# Side-chain changes in an antibody Fv modelled against MAB_3451c

The starting design was an antibody Fv that sat across a helix, neighbouring strands and both chain ends of the UPF0145 protein MAB_3451c from Mycobacteroides abscessus. All structures, and all gains, losses and ties in binding, were computed rather than measured.

Target sequence: MIIVTSNDIPGYKIAAVFGEVFGLTVRSRHIGSNLAASFKSIAGGELKGITQLLHESRREALARLAAEAEARGANAVVAFRFETTEYANTGVEVCAYGTAVGIQPIQ

Starting design: VH: QITLKESGPTLVKPTQTLTLTCSFSGFSLSTSPARFGWIRQPPGKALEWLALISRFDNKMHTTSLKTRLTISKDTSKNQVVLTMTNMDPVDTATYYCARTRLIDSGIYPVADIWGQGTTVTVSS VL: ELVLTQPPSVSAAPGQKVTISCSGSSSNTGKQPVSWYQQLPGTAPKLLIYDNNKRPSGIPDRFSGSKSGTSATLGITGLQTGDEADYYCGTYDFSTWLNVFGGGTELTVL

Co-folded model of the target and the binder:
């Protein structure tokens, strides 16, 4: 699965469109707070424990996006984006979204 | 460990309808990124795709048999079902359930998992 | 329609190398990757090679694939009697969004 933020992929043409696809994760606020408390002595202003948790959440959301796209028959996703929001008082949502497409090489 | 198992009649009379069921274990059809379908192989002959289905009910059928084939899924039973009408002796073959996936970061699906197959004989 | 052509049979002695060819009916096959499947007698096919030359986990490196233009080749070195099987090439047909298979090649180990 090729996933890009651009609307096209050099060397390939879009031959089919399979629609919008989403990959969602929701993480507890308490997980983030507990990690921050565990890493009070953080160098350089970065909360490395929280940074790592956010990387894992994005990776999971992207994997869920890719799985939905493949299940529709797509081999690529274009115009891919992440969005993050607070979901009520329970946690942080990470949403990956884009357009699932079928691509083939340009001759 | 993912397995695909075919079930159905081994003997069918001409003009009858064949119904084959593929049962999955080791994963849930409702969440799988893969597409699942049926391939047949007549005795001593080549492999032929018949139909594919996804969890989103996207369906593909081979053009030559489109009017005779129906593919469906039952996600609660973790099954895919093939129905083939008006069976003829030339339809005698081994029928395989198969999965198609994009391997690694590829863009070209391949049949990466196959069932053991079920042999169907069409004879009076 | 995309048609893949394979020789009907090949043979070689144990320990030797054998090659099996697969050629497409159109120039578009020159741009599309080829997969290979092994079907041992009385068994289901198994994916042997994908993306022209990549092996799934568990496939020994004596199986290799290559592609030049519209022709693909499966190579088997150190040939064993257990390699006696039917071999199918396959590719993805973008006009139908389905895989297509070659006619198959029967390998006999003499």
């Amino acid at each position: 699965m090729i996933i890009v933020t651009s609307n096209d992929i050099p060397g390939y043409k879009i031959a089919a469109v399979f629609g919008e696809v989403f990959g969602l994760t929701v993480r507890s606020r308490h997980i983030g707070s507990n990690l921050a408390a565990s890493f009070k002595s953080i160098a350089g202003g970065e909360l490395k424990g929280i940074t790592q948790l956010l990387h894992e959440s994005r990776r999971e959301a992207l994997a869920r996006l890719a799985a939905e796209a493949e299940a529709r028959g797509a081999n690529a996703v274009v115009a891919f984006r992440f969005e993050t929001t607070e979901y009520a008082n329970t946690g942080v949502e990470v949403c990956a979204y884009g357009t699932a497409v079928g691509i083939q090489p340009i001759q | 460990q993912i397995t695909l198992k075919e079930s159905g009649p081994t003997l069918v009379k001409p003009t009858q309808t064949l119904t084959l069921t593929c049962s999955f274990s080791g994963f849930s059809l409702s969440t799988s990124p893969a597409r699942f379908g049926w391939i047949r192989q007549p005795p001593g002959k080549a492999l032929e795709w018949l139909a594919l289905i996804s969890r989103f009910d996207n369906k593909m059928h081979t053009t030559s048999l489109k009017t005779r084939l129906t593919i469906s899924k039952d996600t609660s039973k973790n099954q895919v079902v093939l129905t083939m009408t008006n069976m003829d002796p030339v339809d005698t073959a081994t029928y395989y359930c198969a999965r198609t996936r994009l391997i690694d970061s590829g863009i070209y699906p391949v049949a990466d998992i196959w069932g053991q197959g079920t042999t169907v004989t069409v004879s009076s | 329609e995309l048609v893949l052509t394979q020789p009907p049979s090949v043979s070689a002695a144990p320990g030797q190398k054998v090659t099996i060819s697969c050629s497409g009916s159109s120039s578009n096959t020159g741009k599309q990757p080829v997969s290979w499947y092994q079907q041992l007698p009385g068994t289901a096919p198994k994916l042997l090679i994908y993306d022209n030359n990549k092996r799934p986990s568990g496939i020994p490196d004596r199986f290799s694939g290559s592609k030049s233009g519209t022709s693909a080749t499966l190579g088997i070195t150190g040939l064993q009697t257990g390699d006696e099987a039917d071999y199918y090439c396959g590719t993805y047909d973008f006009s139908t969004w389905l895989n297509v298979f070659g006619g198959g090649t029967e390998l006999t180990v003499l």

Binder residues carry H: (heavy chain) or L: (light chain), target residues have no prefix, and numbering is sequential along each chain. H:P33 and H:F56 lay against the helical stretch from A67 to R72. In CDR-H3, H:R101 formed a salt bridge with E70, H:L102 and H:I107 packed around N75, and H:G106 made a backbone hydrogen bond with M1. L:K31 and L:F94 met the target's C-terminal segment.

Each trial was compared with the parent sequence, meaning the best design up to that point.

## Trial 1: H:P109->W and L:N28->Y

Neither H:P109 in CDR-H3 nor L:N28 in CDR-L1 had a steady target contact. The variant was predicted to bind more tightly than the starting design and became the parent sequence.

H:W109 packed on G73, A74 and N75, while L:Y28 made no lasting contact. Nearby hydrogen bonds shifted from the backbone of A71 to those of R72 and G73. The indole probably helped by covering a loop whose small residues leave room for a flat ring, although it was not tested alone.

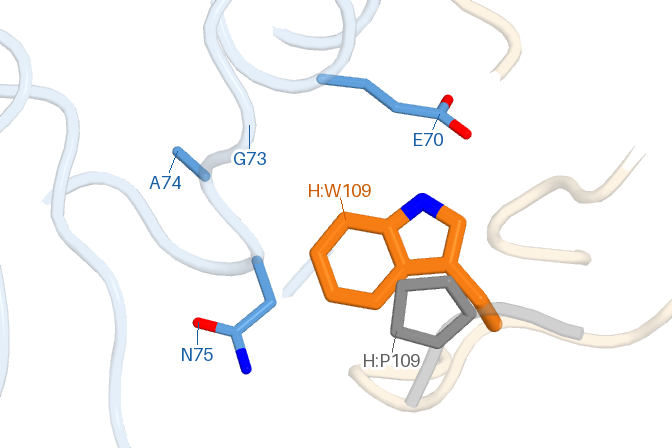
H:P109->W is shown beside E70, G73, A74 and N75, with the old side chain gray, the new one orange and target residues blue. Throughout, dashed lines are the polar contacts of just the one model drawn; the discussion ignores those that don't recur across predictions.

## Trial 2: H:P33->T and L:V34->I

H:P33 in CDR-H1 had rested on A67, E70 and A71, whereas L:V34 had no stable contact. The changes weakened predicted binding and were dropped.

Threonine reached the same helix residues, but H:R101 lost its packing on E70 and H:W109 shifted from A74 toward E70. The rigid proline may have helped position the neighbouring loops, though the isoleucine could also have been responsible.

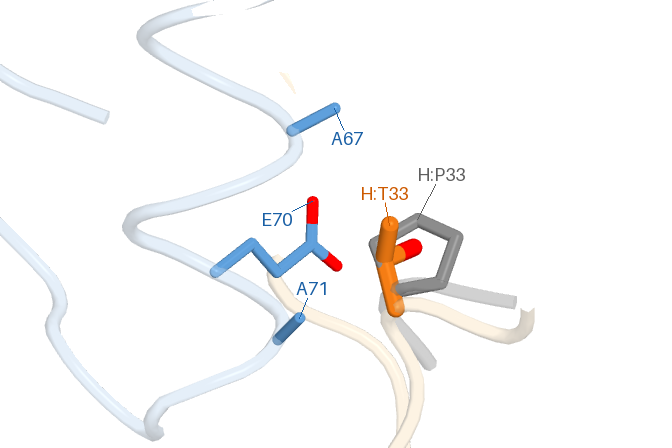
H:P33->T is shown with A67, E70 and A71.

## Trial 3: H:R55->F, H:L102->R and L:T29->H

H:L102 had packed on M1, E70 and N75 and hydrogen-bonded to E70 through its backbone. H:R55 only grazed A71, as L:T29 did Q107. With these changes in place, predicted binding fell sharply, and the parent sequence stayed.

The variant could not be placed reliably on the target. A long, charged arginine may fit poorly in the leucine's site, but no contacts were available to confirm this.

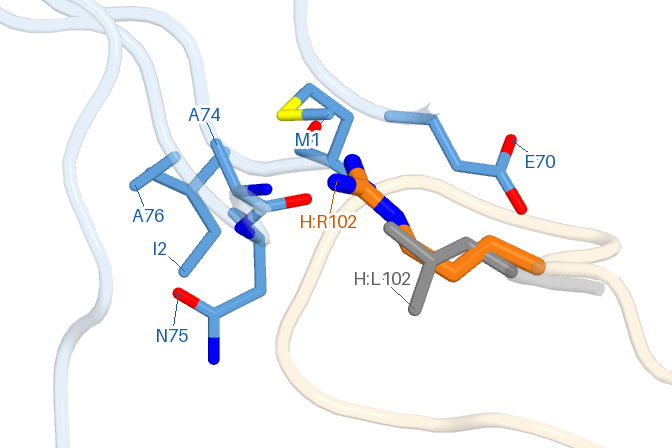
H:L102->R is overlaid on the parent pose near M1, E70 and N75.

## Trial 4: H:S105->V, L:K31->V and L:W97->N

L:K31 had lain against P105, while H:S105 brushed M1 and I2 and L:W97 brushed Q104. The variant was predicted to bind far less tightly than the parent sequence and was set aside.

No dependable binding mode emerged. Shortening two light-chain side chains may have removed support for the target's C-terminal segment.

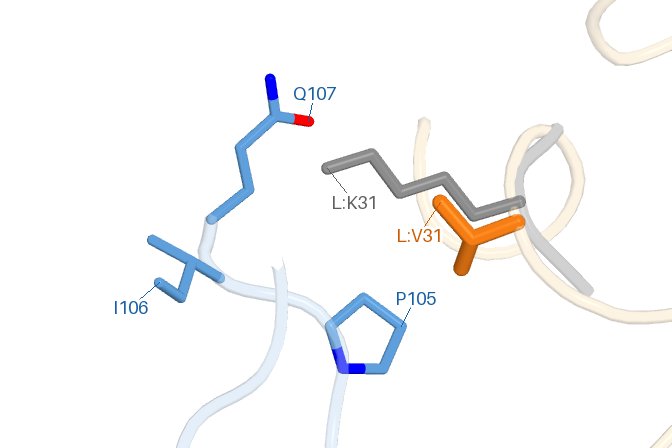
L:K31->V is overlaid on the parent pose near P105, I106 and Q107.

## Trial 5: H:R35->K, H:F56->Y and H:Y108->D

H:R35 had hydrogen-bonded to the G73 backbone, H:F56 had packed on A71 and R72, and H:Y108 had skimmed Y12 and P105. The changes left predicted binding about the same and were not carried forward.

H:Y56 kept the ring's packing and added packing and a hydrogen bond with E68, while H:K35 and H:D108 had no steady partners. Gains and losses may have cancelled, or each may have mattered little.

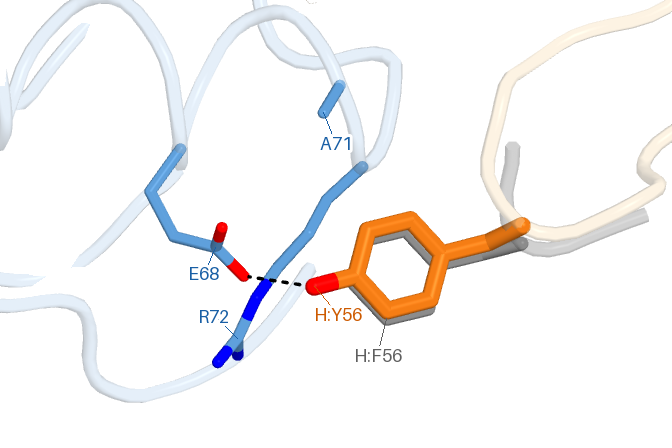
H:F56->Y is shown with E68, A71 and R72.

## Trial 6: H:R55->Y and L:F94->H

L:F94 in CDR-L3 had covered Q104 and P105, and H:R55 in CDR-H2 had only just reached A71. With both changes in place, computed binding fell steeply, so neither was kept.

The Fv's position became uncertain. A smaller, more polar histidine may pack less well against proline, although an aromatic residue at H:55 had also featured in the large loss of trial 3.

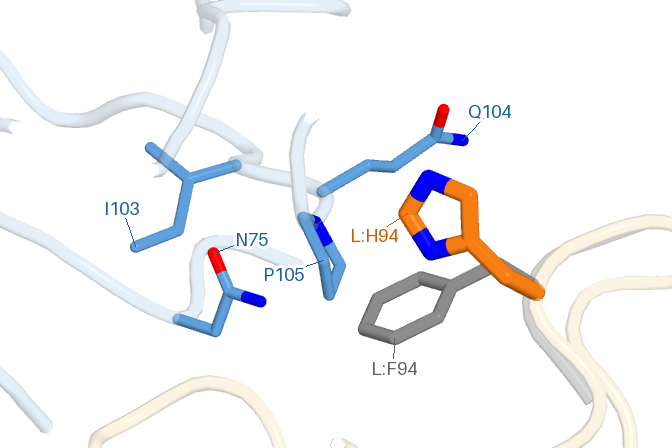
L:F94->H is overlaid on the parent pose near N75, I103, Q104 and P105.

## Trial 7: H:P33->D and H:R101->M

H:P33 had touched A67, E70 and A71, and H:R101 had formed the salt bridge with E70. The modelled complex was far weaker than that of the parent sequence, which was retained.

No clear pose was obtained. Charge offers a likely explanation, since the changes removed the positive partner of E70 and put another carboxylate beside it.

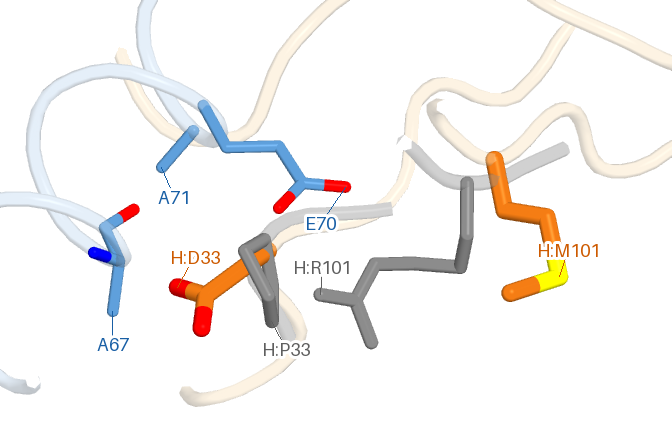
H:P33->D and H:R101->M are shown with A67, E70 and A71.

## Trial 8: H:P33->S, H:F56->Y and L:V34->I

H:P33 and H:F56 had together covered A67, E70, A71 and R72, with L:V34 making no steady contact. The changes weakened predicted binding and were discarded.

H:S33 made a backbone hydrogen bond with A71 and H:Y56 bonded to E68, but bonds to R72 and G73 disappeared, as did the packing of H:R101 on E70. As in trial 2, loss of the proline was a plausible cause that could not be separated from L:V34->I.

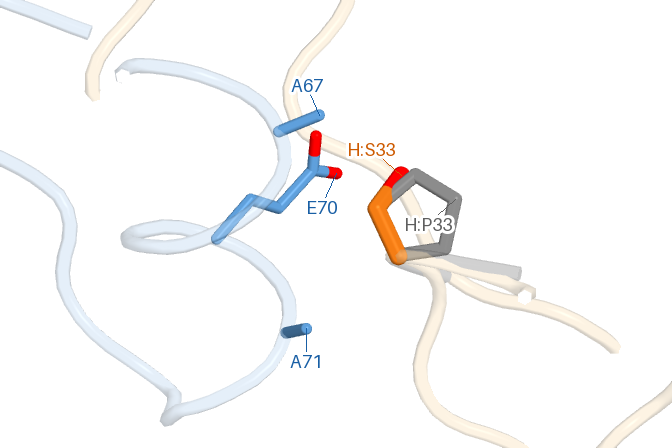
H:P33->S is shown with A67, E70 and A71.

## Trial 9: H:N58->D and H:D104->G

H:N58 in CDR-H2 had hydrogen-bonded to the R72 backbone, and H:D104 in CDR-H3 had lightly touched M1. With these changes in place, predicted binding rose, and the variant became the parent sequence.

H:G104 formed a backbone hydrogen bond with M1, while H:D58 only grazed R72 and H:R35 lost its bond to G73. Glycine's flexibility may have let the loop settle against the N-terminus, and the new aspartate may have drawn some benefit from the positive charge of R72.

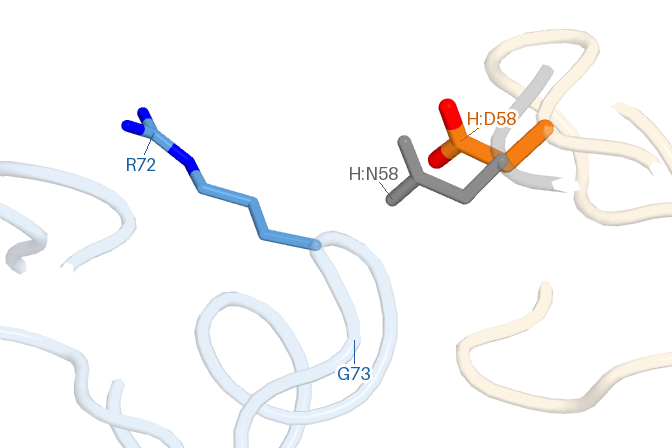
H:N58->D is shown with R72 and G73.

## Trial 10: H:S32->K and H:G106->N

H:S32 had made marginal contact with A71, and H:G106 had paired with the M1 backbone. The variant was expected to bind much less tightly than the parent sequence and was dropped.

Its placement was unresolved. The loop may need a backbone shape that glycine adopts most easily, or the lysine may have crowded the helix.

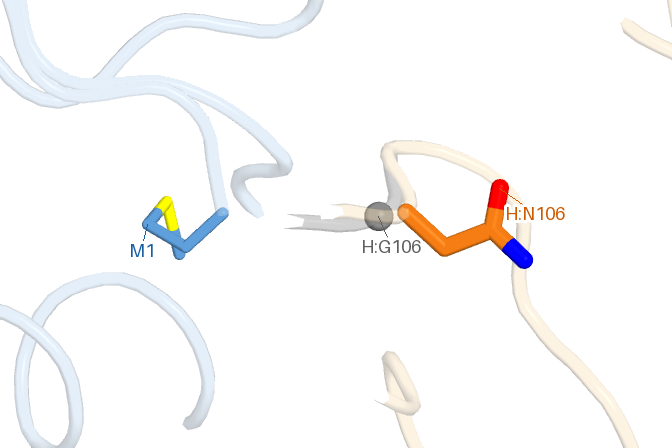
H:G106->N is shown with M1.

## Trial 11: H:P33->T, H:R35->G and H:F56->Y

H:P33 had packed on A67 and E70 and H:F56 on A71 and R72, while H:R35 skimmed G73. The changes greatly weakened predicted binding and were not adopted.

The model gave no trustworthy pose. Because the tyrosine had been tolerated in trial 5, a likelier cause was a loosening of CDR-H1, which lost a proline and gained a glycine.

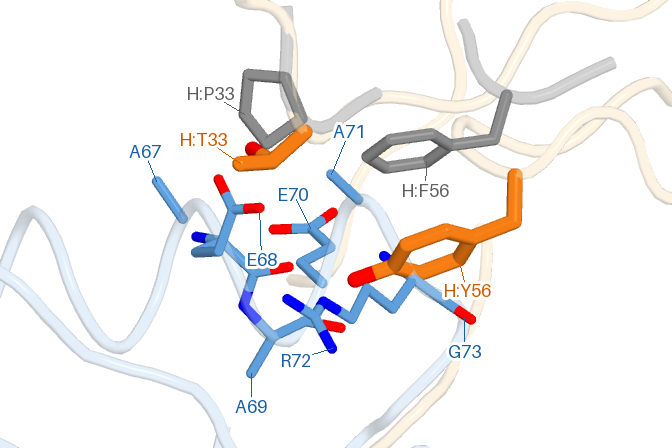
H:F56->Y and H:P33->T are overlaid on the parent pose along A67 to G73.

## Trial 12: H:R101->Y and H:W109->Y

H:R101 had paired with E70, and H:W109 had covered G73, A74 and N75. With both tyrosines in place, modelled binding fell a long way, and the parent sequence stood.

No settled arrangement emerged. Tyrosine cannot replace arginine's charge, so the missing salt bridge was a probable contributor, as in trial 7.

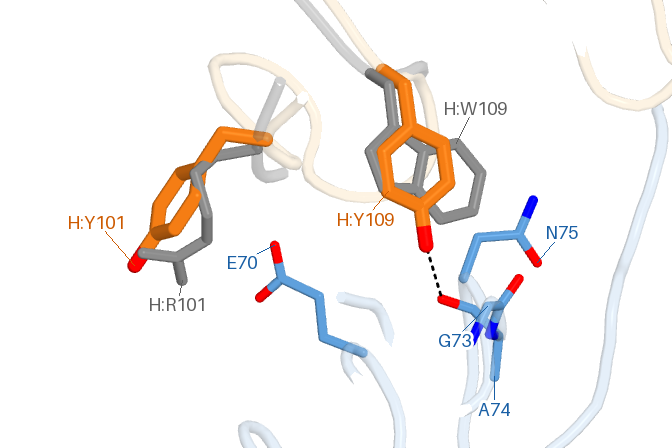
H:W109->Y and H:R101->Y are shown with E70, G73, A74 and N75.

## Trial 13: H:W109->Y and L:F94->W

H:W109 had lain over G73 to N75, and L:F94 over Q104 and P105. The variant was predicted to bind less tightly than the parent sequence and was not kept.

L:W94 held the same partners. H:Y109 hydrogen-bonded to the backbones of E70 and A74 but stopped packing on A74 and N75. Elsewhere, H:G104 lost its bond to M1 and H:R55 lost a salt bridge with E68. The new polar contacts apparently did not compensate. The milder loss than in trial 12 was consistent with a role for H:R101.

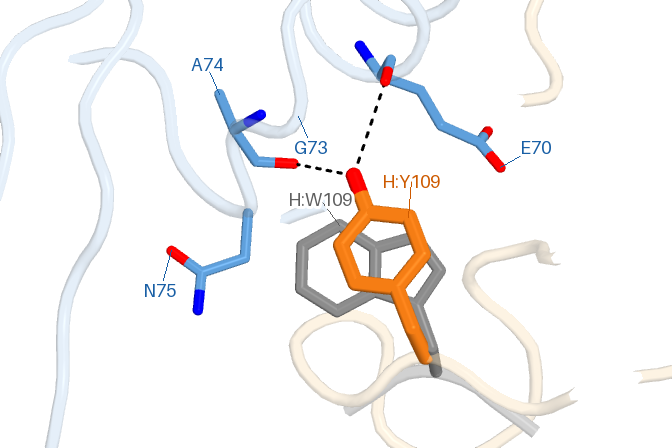
H:W109->Y is shown with E70, G73, A74 and N75.

## Trial 14: H:S105->W, H:Y108->I and L:Y28->N

H:S105 had brushed M1 and I2, H:Y108 had brushed Y12 and P105, and L:Y28, here returned to its starting residue, had no steady contact. The changes strengthened predicted binding and entered the parent sequence.

H:W105 still only grazed M1 and I2, H:I108 had no stable partner, and L:N28 just reached Q107. These contacts did not explain the gain. It may have been indirect, since H:I107 added packing on P105 and H:P33 on A71.

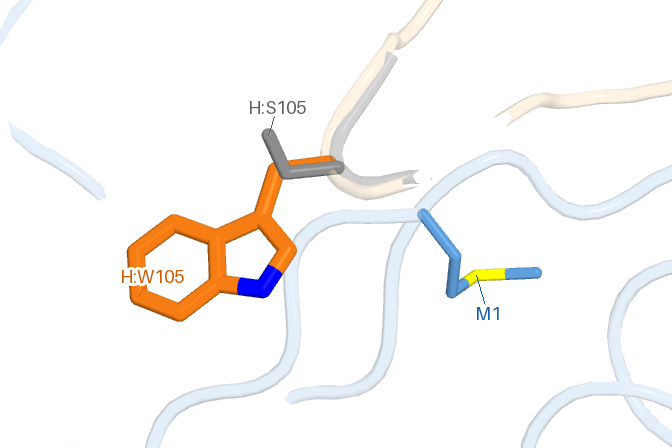
H:S105->W is shown with M1.

## Trial 15: H:R35->N and H:I108->Y

H:R35 had made slight contact with G73, and H:I108 had no persistent contact. With these changes in place, predicted binding fell heavily, and both were discarded.

The pose was unreliable, and the sparse original contacts did not account for the loss. Earlier parent sequences had accommodated H:Y108, which suggested either that asparagine disturbed the loops or that the tyrosine conflicted with H:W105.

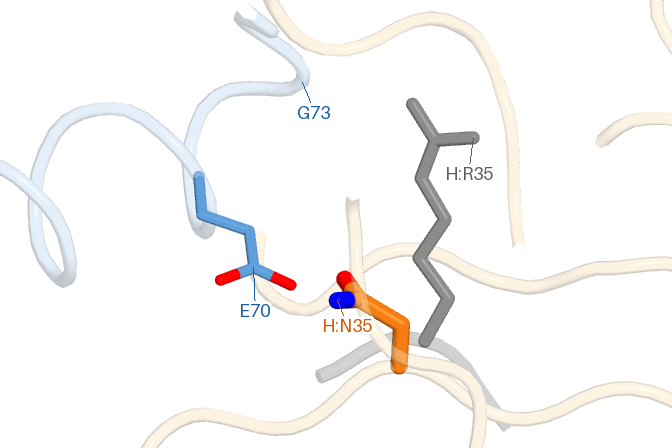
H:R35->N is overlaid on the parent pose near E70 and G73.

## Trial 16: H:G106->L and L:K31->R

H:G106 had bonded to the M1 backbone. L:K31 had packed on P105, I106 and Q107 and hydrogen-bonded to the I106 backbone. The variant was predicted to bind far less tightly, leaving the parent sequence in place.

Both hydrogen bonds survived and L:R31 lost only the Q107 packing, which hardly explained so large an effect. Together with trial 10, the result suggested that a side chain at H:106 strains the loop, although neither trial isolated it.

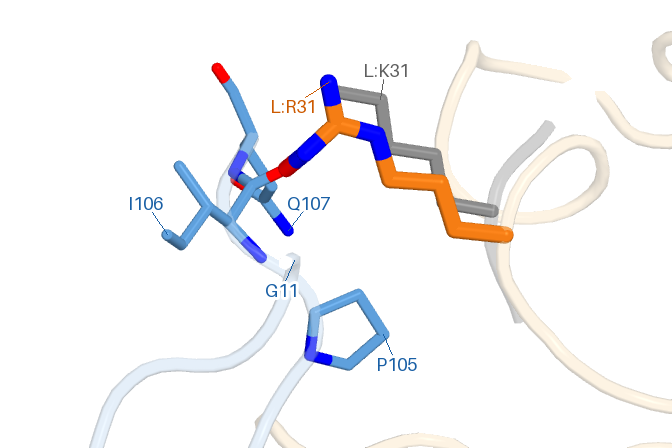
L:K31->R is shown with G11, P105, I106 and Q107.

## The combined changes: H:N58->D, H:D104->G, H:S105->W, H:Y108->I and H:P109->W

The trial 14 variant ranked highest overall. It had a confidently modelled interface and was predicted to bind far more tightly than the starting design, with the same light chain.

Final design: VH: QITLKESGPTLVKPTQTLTLTCSFSGFSLSTSPARFGWIRQPPGKALEWLALISRFDDKMHTTSLKTRLTISKDTSKNQVVLTMTNMDPVDTATYYCARTRLIGWGIIWVADIWGQGTTVTVSS VL: ELVLTQPPSVSAAPGQKVTISCSGSSSNTGKQPVSWYQQLPGTAPKLLIYDNNKRPSGIPDRFSGSKSGTSATLGITGLQTGDEADYYCGTYDFSTWLNVFGGGTELTVL

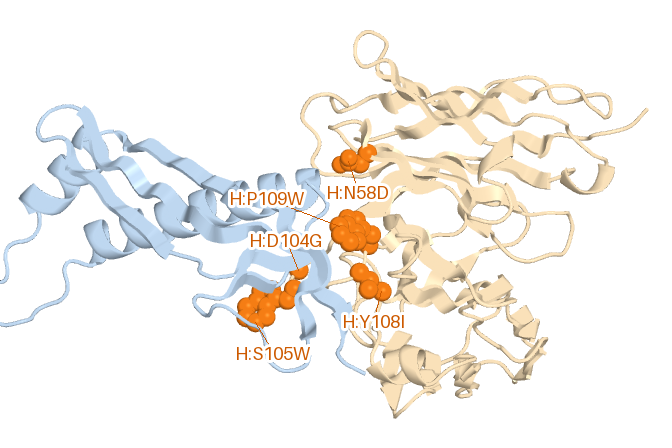
The whole final complex is shown with the target pale blue, the binder pale orange and side chains that differ from the start as orange spheres.

Because changes were always made in groups, the preferences at single positions remain inferences. Along the helix, the predictions favored a rigid proline at H:33, an aromatic ring at H:56 and a positive arginine at H:101 facing E70. Around G73 to N75, they favored a broad tryptophan at H:109 alongside the hydrophobic H:L102 and the unvaried H:I107. Glycines at H:104 and H:106 suited backbone pairing with M1, while L:K31 and L:F94 held the C-terminal segment.

The predictions disfavored variants that removed the E70 salt bridge, replaced H:P33, H:L102, H:G106 or L:F94, reduced H:W109 to tyrosine, put an aromatic residue at H:55 or markedly shortened H:R35. Extra hydrogen bonds did not by themselves ensure tighter predicted binding.